The target is a bacterial aliphatic nitrilase.

Target sequence: MKFRHLFSSSKISTINKIPPKLPSRFFKASLVVLLSINISSSFAAETIQNELLTDTSPIKVAAINAAPVRFDVEASLKKADRLVKEAKAQGAVLVAFPELWLPGFINGDPQYAMGMPPKPFSKYVDNSIEIGSKEWKELLKIASDNHVYLSMGISEKNTKTKNLYMTQILVGSDGVVIDKRSKINPSRGERGFFSDAPMADNLKVVNTPLGRIGQLSCGEHFKVLMTYNMMAQHENIHIAAWPYNLTARDKLWREQYWLHMVNTASYASNSNAWTIMPSIGKATIFDNNGFIIAQADNTNSNFVIAEIDRSGFKSTDGKSDPISYNTLSLLRKHYPGPHEPKEAVETLSTPDYTKIP

Starting binder sequence: SEDEEKKEKWLKQLDEIFDELMELYKKVPKFKSEELDDMFLDAYIKELNVYDNSGEYSADEFDKKVKEVEKMAKDLEKAIKEKE

Predicted complex (target, then binder):
């Protein structure tokens, strides 16, 4: 209860704290109290103030390397709690889990053996999480019981609309959800199971006591306008949730490992954000210059952990800058067609999960 | 340690079963059989879960689960041969 009120209030109260200056005691100015207006510089720049960040001492973060108990959400939640306890015991205050970790990654691509759904597909749906369900509450409780910030990739179900979403959540150490977003455009095979996300309340960086935190999922990191949206908000910490890499037993993923790693390192460097890449088999943590500072070996580590230097986190001086923003006028010049392709605007993909065999 | 050596041996058995399952899967679509598809997926999912969660099992549990996976793979192979 204590932090929920502060989060809402602090954002609003920061902007509006300008004490008035009583202007005119002109008839009585020599005898009466002069009111002074202390105008804060809140109007001087578009700089985002993070009033929740009062301690810039180093913190430890963990990227999960371990697999879930595939297609068993109850067993996977118990495993997640054990993994969080282990990471906390090593001093982690933020623990990030891979894409679709609850109840397990699927993409329906026959080239990915690891991406095969169970049959009947209702088994996957039964192990997907509805907001407000028992499983949802257990997930939030992992964060509060262990006093950690928790990032988790889930299959979110909506039983009213009969849809699934590829959802990332960020849960505060008090068990309150700080950020919840769904993958905007699931990858080709994933779109057979998961709905396109609505754009509202997506692609945002949130203020936390740990710093400014943003989240993106897997192939979204190849979408330049999505990544620029995040970078322009001056992330301190980025969570790059991938499903799996190199040590996965799916031999076909090897050709893409290089691209996943290069893309995520480039994200860290371009955003100046410390980047946590949970990924089954190759969990990696990058510093804010794009260098690897922790990476899973292929010998079955449950997670990797690294220290984040937060001494610069109060600054809003990032690598994203007005010069890059000004090139949007050139983009409109070179691409003078419709703002969006017709097929991208006409229909959202919203598969009814009761129709999947 | 001895426990690490046993775990390594069972993980190697699971790798061999996984490779066999992937070879058997090359045949399964040709039959257009829901039964064979289901048998493959059940064996495949079980093998992955046993492999990835081996740290959660006692030695007796691990041995039992490896044998269960092996049987599922053999049952699939038999079913394929019966349709050939």
């Amino acid at each position: 209860m204590k932090f929920r009120h502060l989060f809402s209030s602090s954002k609003i109260s920061t902007i509006n704290k300008i004490p008035p200056k009583l202007p005119s005691r002109f008839f009585k100015a020599s005898l009466v109290v002069l009111l002074s207006i202390n105008i804060s510089s809140s109007f001087a720049a578009e700089t985002i103030q993070n009033e929740l960040l009062t301690d810039t001492s180093p913190i430890k973060v963990a990227a999960i390397n371990a697999a879930p108990v595939r297609f068993d959400v109850e067993a996977s939640l118990k495993k997640a709690d054990r993994l969080v306890k282990e990471a906390k015991a090593q001093g982690a205050v933020l623990v990030a889990f891979p894409e679709l970790w609850l109840p397990g990654f699927i993409n329906g691509d026959p080239q990915y053996a690891m991406g095969m759904p169970p049959k009947p597909f209702s088994k996957y749906v039964d192990n997907s999480i509805e907001i407000g369900s028992k499983e949802w509450k257990e997930l939030l409780k992992i964060a509060s019981d262990n006093h950690v910030y928790l990032s988790m990739g889930i299959s979110e179900k909506n039983t009213k609309t009969k849809n699934l979403y590829m959802t990332q959540i960020l849960v505060g150490s008090d068990g309150v959800v700080i950020d919840k977003r769904s993958k905007i455009n699931p990858s080709r095979g994933e779109r057979g199971f998961f709905s396109d996300a609505p754009m509202a309340d997506n692609l945002k960086v949130v203020n936390t006591p740990l710093g400014r935190i943003g989240q993106l999922s897997c192939g979204e990191h190849f979408k330049v306008l999505m990544t620029y949206n995040m970078m322009a908000q001056h992330e301190n910490i980025h969570i790059a949730a991938w499903p799996y890499n190199l040590t996965a037993r799916d031999k076909l993923w090897r050709e893409q490992y290089w691209l996943h790693m290069v893309n995520t390192a480039s994200y860290a460097s371009n955003s100046n954000a410390w980047t946590i890449m949970p990924s089954i088999g190759k969990a990696t943590i990058f510093d804010n210059n794009g260098f690897i500072i922790a990476q899973a070996d292929n010998t079955n580590s449950n997670f990797v952990i690294a220290e984040i230097d937060r001494s610069g986190f109060k600054s809003t001086d990032g690598k994203s800058d007005p010069i890059s923003y000004n090139t949007l006028s050139l983009l409109r010049k070179h691409y003078p067609g419709p703002h969006e392709p017709k097929e991208a605007v006409e229909t959202l993909s919203t598969p009814d999960y009761t129709k999947i065999p | 340690s001895e426990d690490e050596e046993k775990k390594e041996k069972w993980l190697k058995q699971l790798d061999e079963i996984f490779d066999e399952l992937m070879e058997l899967y090359k045949k399964v679509p040709k039959f257009k059989s829901e039964e064979l598809d289901d048998m493959f997926l059940d064996a495949y999912i079980k093998e992955l879960n046993v492999y990835d969660n081996s740290g959660e099992y006692s030695a007796d549990e691990f041995d039992k689960k490896v044998k269960e996976v092996e049987k599922m793979a053999k049952d699939l192979e038999k079913a394929i041969k019966e349709k050939e």

All structures and effects on binding described here are computed predictions, and none has been checked by experiment.

## Step 1: Glu47 and Asp52

What follows from changing the binder's glutamate 47 to aspartate and aspartate 52 to asparagine? In the starting design, the initial parent, Glu47 forms a salt bridge with target Arg249. Asp52 rests against target Ala67, and its backbone hydrogen-bonds to target Lys79.

Result: The variant is far less likely to bind, by the model, and has no reliable placement on the target. Shortening one acid may break its salt bridge, although neutralizing the other could also matter.

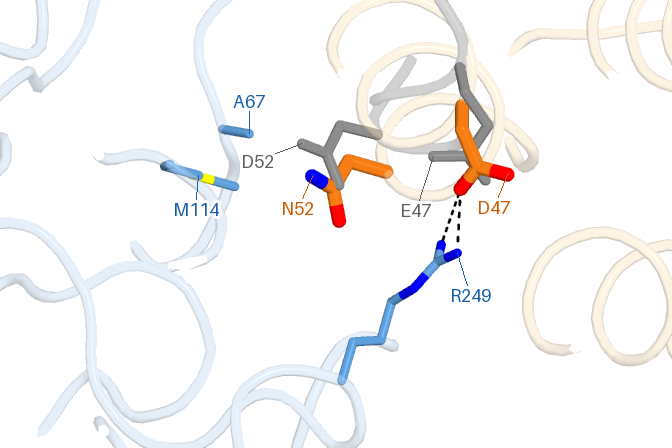
Glutamate 47 to aspartate and aspartate 52 to asparagine, with old side chains gray, new ones orange, and target Ala67, Met114 and Arg249 blue. Here and below, any dashes link polar atoms that lie close in one sampled model; the description keeps to bonds found in a majority of the models.

## Step 2: Leu14 and Phe18

Can the binder's first helix take leucine 14 to serine and phenylalanine 18 to histidine? Both old residues meet target Arg249, Leu14 through a backbone hydrogen bond and Phe18 through packing.

Result: The pair is predicted to be severely damaging, leaving the binding position uncertain. Losing two hydrophobic side chains may weaken the helix packing that presents this surface.

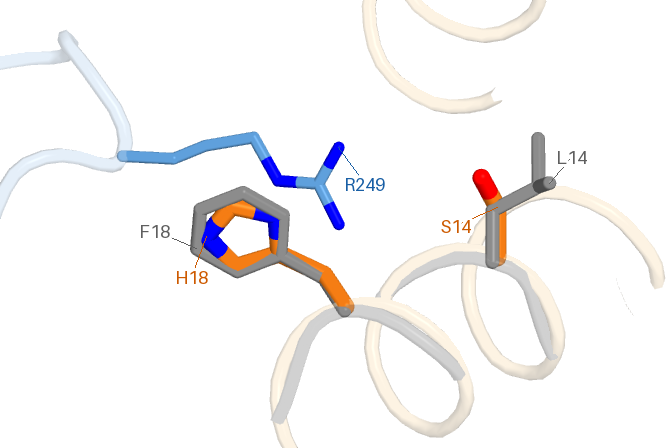
Leucine 14 to serine and phenylalanine 18 to histidine, overlaid beside target Arg249.

## Step 3: Asp37 and Asn53

How does the binder respond to aspartate 37 to asparagine with asparagine 53 to tryptophan? Asp37 pairs with target Lys119. Asn53 touches target Val69 and hydrogen-bonds to the target's Lys79 and Pro68 backbone.

Result: By the model, binding becomes much less likely, and no dependable complex emerges. A lost charge pair or a bulky ring in a polar site could be responsible.

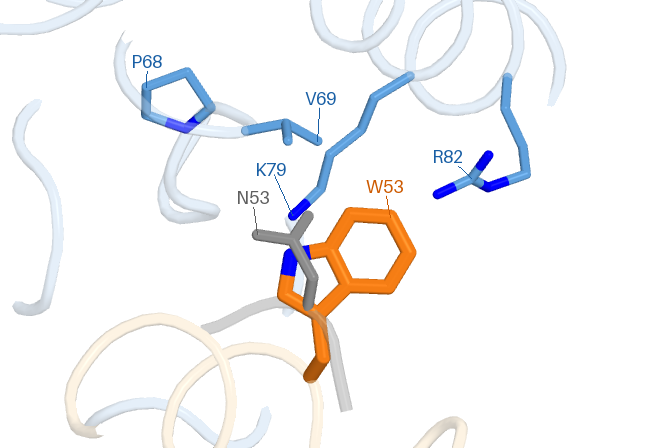
Asparagine 53 to tryptophan, with target Pro68, Val69, Lys79 and Arg82.

## Step 4: Asp15 and Asn49

What about aspartate 15 to proline and asparagine 49 to tyrosine? Binder Asp15 makes a salt bridge with target Arg249, while binder Asn49 lies against target Arg70 and hydrogen-bonds to its backbone.

Result: These replacements are predicted to be highly damaging, and their contacts cannot be assigned. Proline may disrupt the first helix, and tyrosine may be too large for asparagine's place.

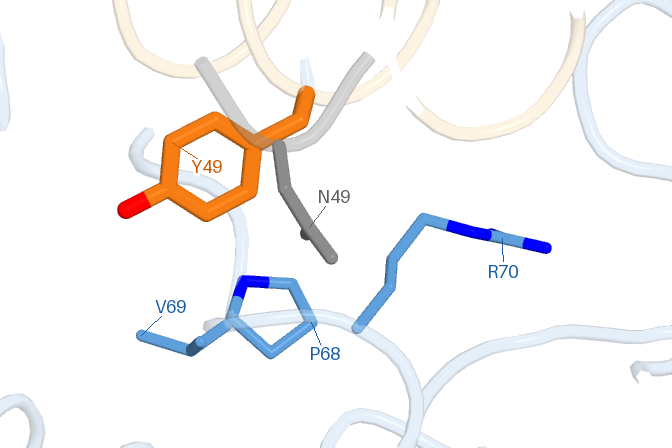
Asparagine 49 to tyrosine, with target Pro68, Val69 and Arg70.

## Step 5: Asp15 and Leu41

What happens on changing aspartate 15 to leucine and leucine 41 to lysine? In the parent, Asp15 pairs with target Arg249, and Leu41 sits against target Met116 and Lys119.

Result: The model makes this variant far less likely to bind and cannot place it with confidence. Leucine cannot keep the salt bridge, and the new lysine may repel target Lys119.

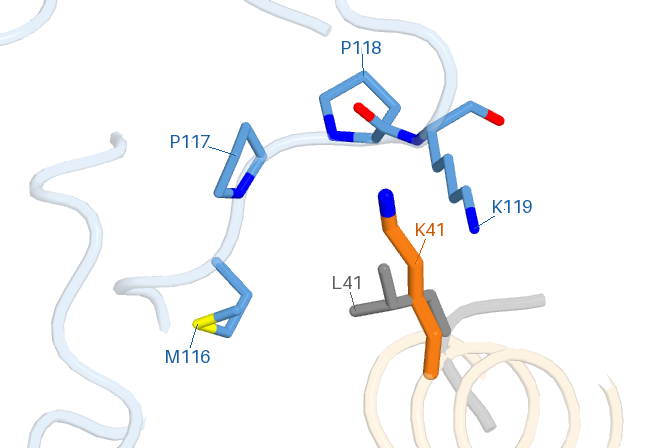
Leucine 41 to lysine, with target Met116, Pro117, Pro118 and Lys119.

## Step 6: Tyr25 and Asp52

How do tyrosine 25 to tryptophan and aspartate 52 to tryptophan fare? Binder Tyr25 only grazes target Met116, while binder Asp52 contacts target Ala67 and Lys79.

Result: Together they are predicted to be very damaging, with no clear binding arrangement. Either large ring might crowd its surroundings.

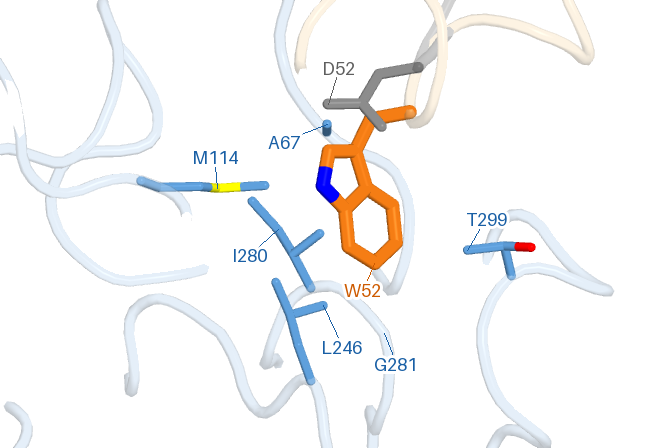
Aspartate 52 to tryptophan, with target residues including Ala67, Leu246 and Ile280.

## Step 7: Phe18 and Leu48

What is the effect of phenylalanine 18 to tyrosine with leucine 48 to tyrosine? The parent's Phe18 leans on target Arg249, and its Leu48 on target Arg70.

Result: This design is less likely to bind, by the model, though the drop is smaller than in earlier steps. Its placement is uncertain, so a poor fit for the added hydroxyls or bulk is only a guess.

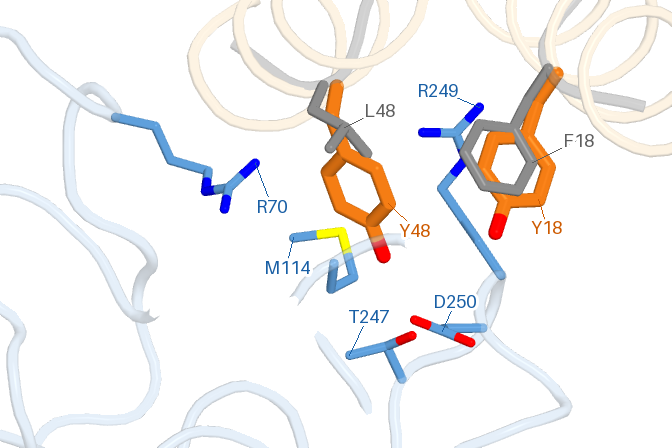
Phenylalanine 18 to tyrosine and leucine 48 to tyrosine, with target residues including Arg70 and Arg249.

## Step 8: Phe18 and Tyr51

What comes of phenylalanine 18 to glycine and tyrosine 51 to lysine? Both binder rings lie against target Arg249.

Result: The combination is predicted to be strongly damaging and yields no trustworthy interface. Glycine may loosen the helix, while lysine would bring positive charge near the arginine.

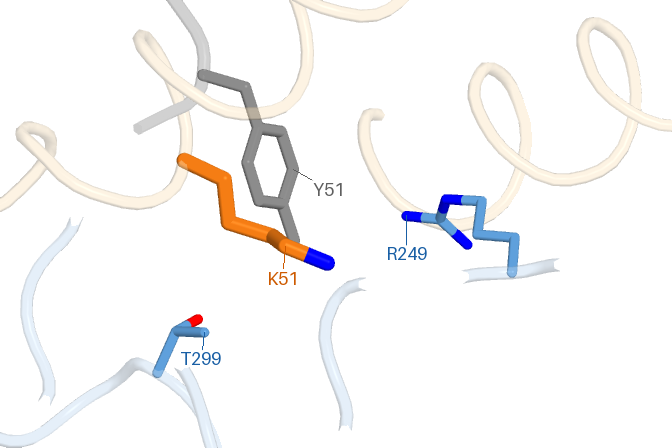
Tyrosine 51 to lysine, with target Arg249 and Thr299.

## Step 9: Asp15 and Tyr51

How about aspartate 15 to glutamate and tyrosine 51 to phenylalanine? The parent holds target Arg249 with a salt bridge from Asp15 and packing from Tyr51.

Result: Binding is far less likely, by the model, although both replacements are conservative. The acid's length or the tyrosine hydroxyl may matter, but there are no reliable contacts to settle this.

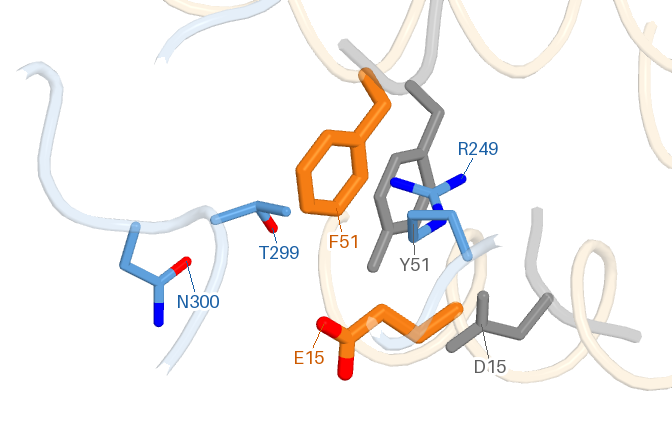
Aspartate 15 to glutamate and tyrosine 51 to phenylalanine, with target Arg249, Thr299 and Asn300.

## Step 10: Asp37 and Ile45

Can the binder's second helix take aspartate 37 to glutamine and isoleucine 45 to glutamate? Asp37 pairs with target Lys119, and Ile45 nestles against target Phe71 and Pro118.

Result: The change is predicted to be damaging, so the starting design remains the parent. Gln37 makes no lasting contact, and Glu45 keeps only target Phe71. Binder Leu41 also loses target Lys119, and binder Tyr44 its hydrogen bond to the target's Met114 backbone. Removing a salt bridge and charging a hydrophobic contact are both plausible costs.

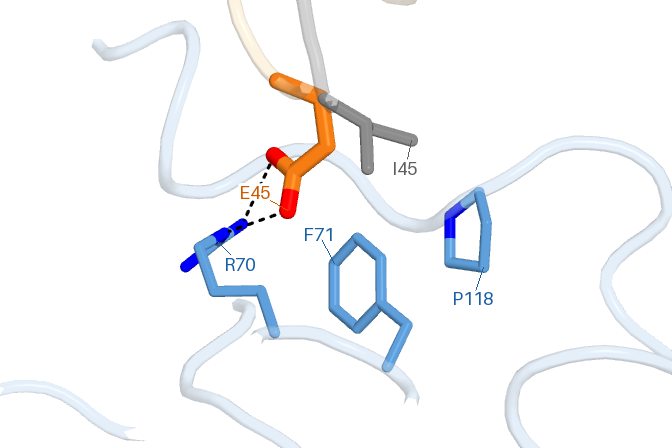
Isoleucine 45 to glutamate, with target Arg70, Phe71 and Pro118.

## Step 11: Lys27 and Glu56

What do two charge reversals do, lysine 27 to glutamate and glutamate 56 to lysine? Binder Lys27 has no consistent target contact, while binder Glu56 forms a salt bridge with target Arg82.

Result: The variant is far more likely to bind, by the model, and becomes the parent. The binder shifts, with Lys56 lying against target Asn300 and hydrogen-bonding to that residue's backbone and to target Asn302. Binder Tyr25 gains packing against target Pro117 and Pro118, and binder Phe40 against Pro117, while binder Tyr44 lets go of target Ala113 and Met114.

Lysine's long, hydrogen-donating side chain may anchor this new position. Glu27 still lacks a steady partner on the target, but an indirect contribution cannot be excluded.

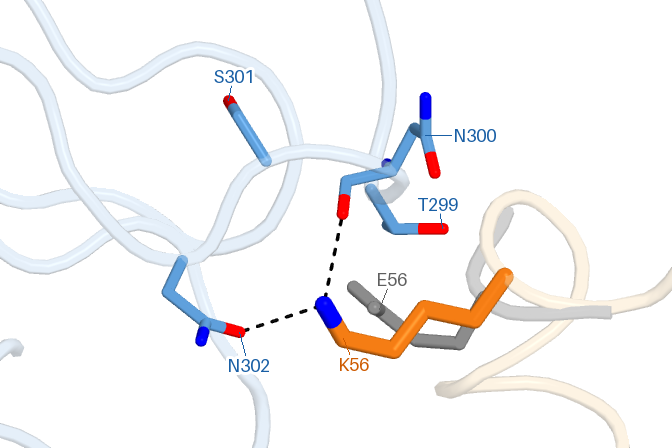
Glutamate 56 to lysine, overlaid beside target Thr299, Asn300, Ser301 and Asn302.

## Step 12: Phe40 and Asp52

What follows from phenylalanine 40 to aspartate and aspartate 52 to glutamate? In this parent, Phe40 covers target Pro117 and Pro120. Asp52 touches target Ala67 and Arg70, forming a salt bridge with the latter.

Result: The pair is predicted to be severely damaging, and the complex becomes uncertain. Aspartate is probably a poor substitute for a ring against prolines, and the longer acid at 52 may misalign the salt bridge.

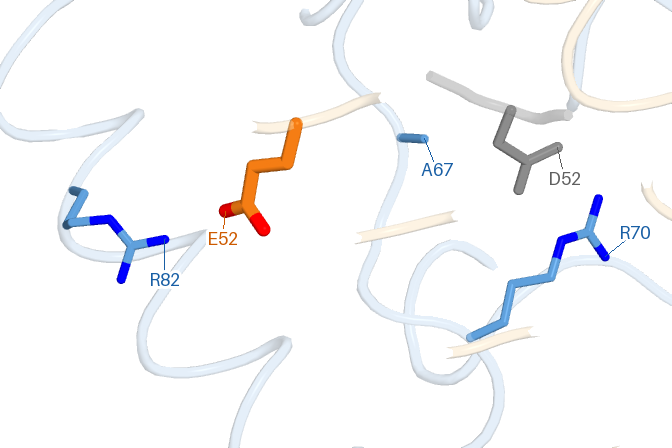
Aspartate 52 to glutamate, overlaid beside target Ala67, Arg70 and Arg82.

## Step 13: Tyr51 and Asn53

How do tyrosine 51 to glutamine and asparagine 53 to leucine fare? Binder Tyr51 rests on target Arg249, while binder Asn53 now only brushes target Ala67, Lys79 and Thr299.

Result: By the model, the variant is much less likely to bind and has no well-defined position. Losing the ring is a reasonable suspect, though leucine may contribute.

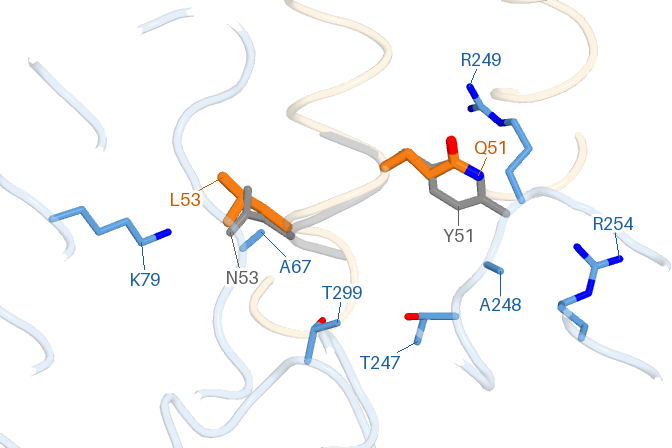
Tyrosine 51 to glutamine and asparagine 53 to leucine, overlaid beside target residues including Ala67, Lys79, Arg249 and Thr299.

## Step 14: Phe18 and Tyr44

What happens with phenylalanine 18 to methionine and tyrosine 44 to arginine? The parent's Phe18 contacts target Arg249, and its Tyr44 lies against target Phe71 and Pro120.

Result: These replacements are predicted to be highly damaging, leaving no reliable interface. A charged arginine may be ill suited to the nonpolar patch that Tyr44 occupies.

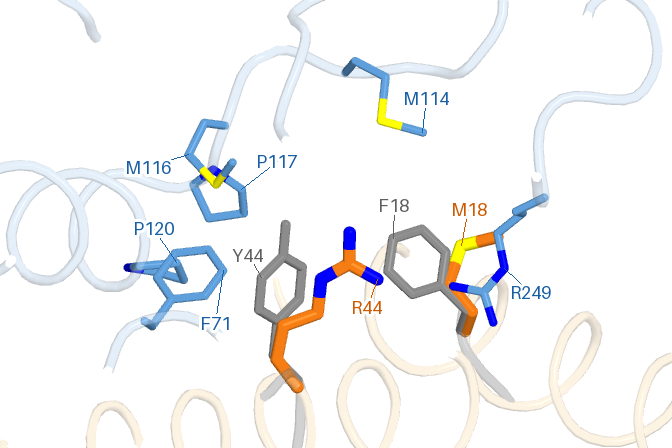
Phenylalanine 18 to methionine and tyrosine 44 to arginine, overlaid beside target residues including Phe71, Pro120 and Arg249.

## Step 15: Trp10 and Phe18

What about tryptophan 10 to leucine and phenylalanine 18 to glutamine? Binder Trp10 makes no persistent target contact, and binder Phe18 sits against target Arg249.

Result: The pair is predicted to be advantageous, and this variant becomes the parent. Leu10 gains no steady contact, and Gln18 only skims target Tyr112 and Arg249. Elsewhere, binder Glu34 gains a salt bridge to target Lys119, binder Leu48 reaches target Phe71, and binder Tyr51 hydrogen-bonds to the target's Thr247 backbone.

Smaller side chains may let the helices settle differently, but neither replacement can take the credit alone. A ring at 18 appears dispensable here, so earlier losses involving this position may reflect the particular substitute or its companion replacement.

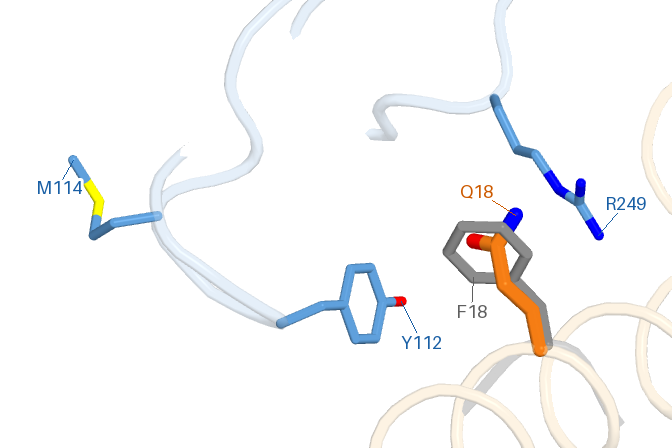
Phenylalanine 18 to glutamine, with target Tyr112, Met114 and Arg249.

## Step 16: Tyr25 and Tyr51

What comes of tyrosine 25 to lysine and tyrosine 51 to lysine? Binder Tyr25 lies over target Pro117 and Pro118. Binder Tyr51 meets the target's Arg249 and hydrogen-bonds to its Thr247 backbone.

Result: Binding is far less likely, by the model, with no convincing placement, and the parent is kept. The lysines probably sacrifice ring packing while adding positive charge near target Lys119 and Arg249.

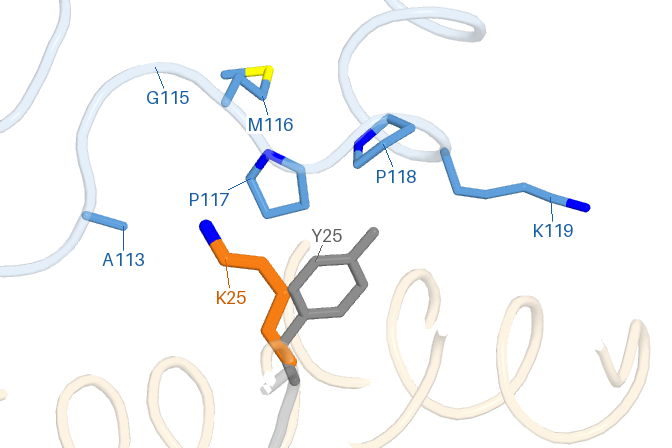
Tyrosine 25 to lysine, overlaid beside target residues including Met116, Pro117, Pro118 and Lys119.

## What the predictions favor

The best design comes from step 15 and is far more likely to bind than the start, by the model. It carries tryptophan 10 to leucine, phenylalanine 18 to glutamine, lysine 27 to glutamate and glutamate 56 to lysine.

Final binder sequence: SEDEEKKEKLLKQLDEIQDELMELYKEVPKFKSEELDDMFLDAYIKELNVYDNSGKYSADEFDKKVKEVEKMAKDLEKAIKEKE

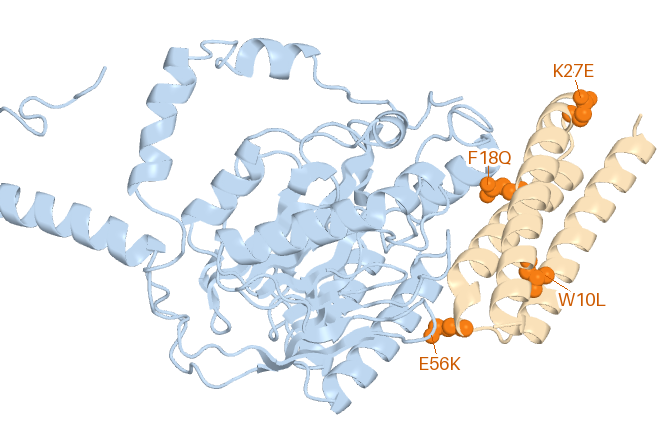
The final complex, with the target pale blue, the binder pale orange, and side chains that differ from the start as orange spheres.

The predictions favor acids facing the target's positive charges: binder Asp15 and Glu47 at target Arg249, binder Glu34 and Asp38 at target Lys119, and binder Asp52 at target Arg70. They also favor aromatic or aliphatic side chains at binder positions 25, 40, 41, 44, 45 and 48, covering target Phe71 and the proline-rich stretch from Met116 to Pro120. Binder Asn49, Tyr51 and Lys56 add hydrogen bonds to the target backbone at Arg70, Thr247 and Asn300, respectively.

Because every step pairs two replacements, preferences at single positions remain inferences. With that caution, the predictions argue against putting charges into the hydrophobic contacts, replacing binder Tyr51, resizing or removing the binder's acids at 15, 47 and 52, adding bulky rings at 49, 52 or 53, and placing proline within the first helix.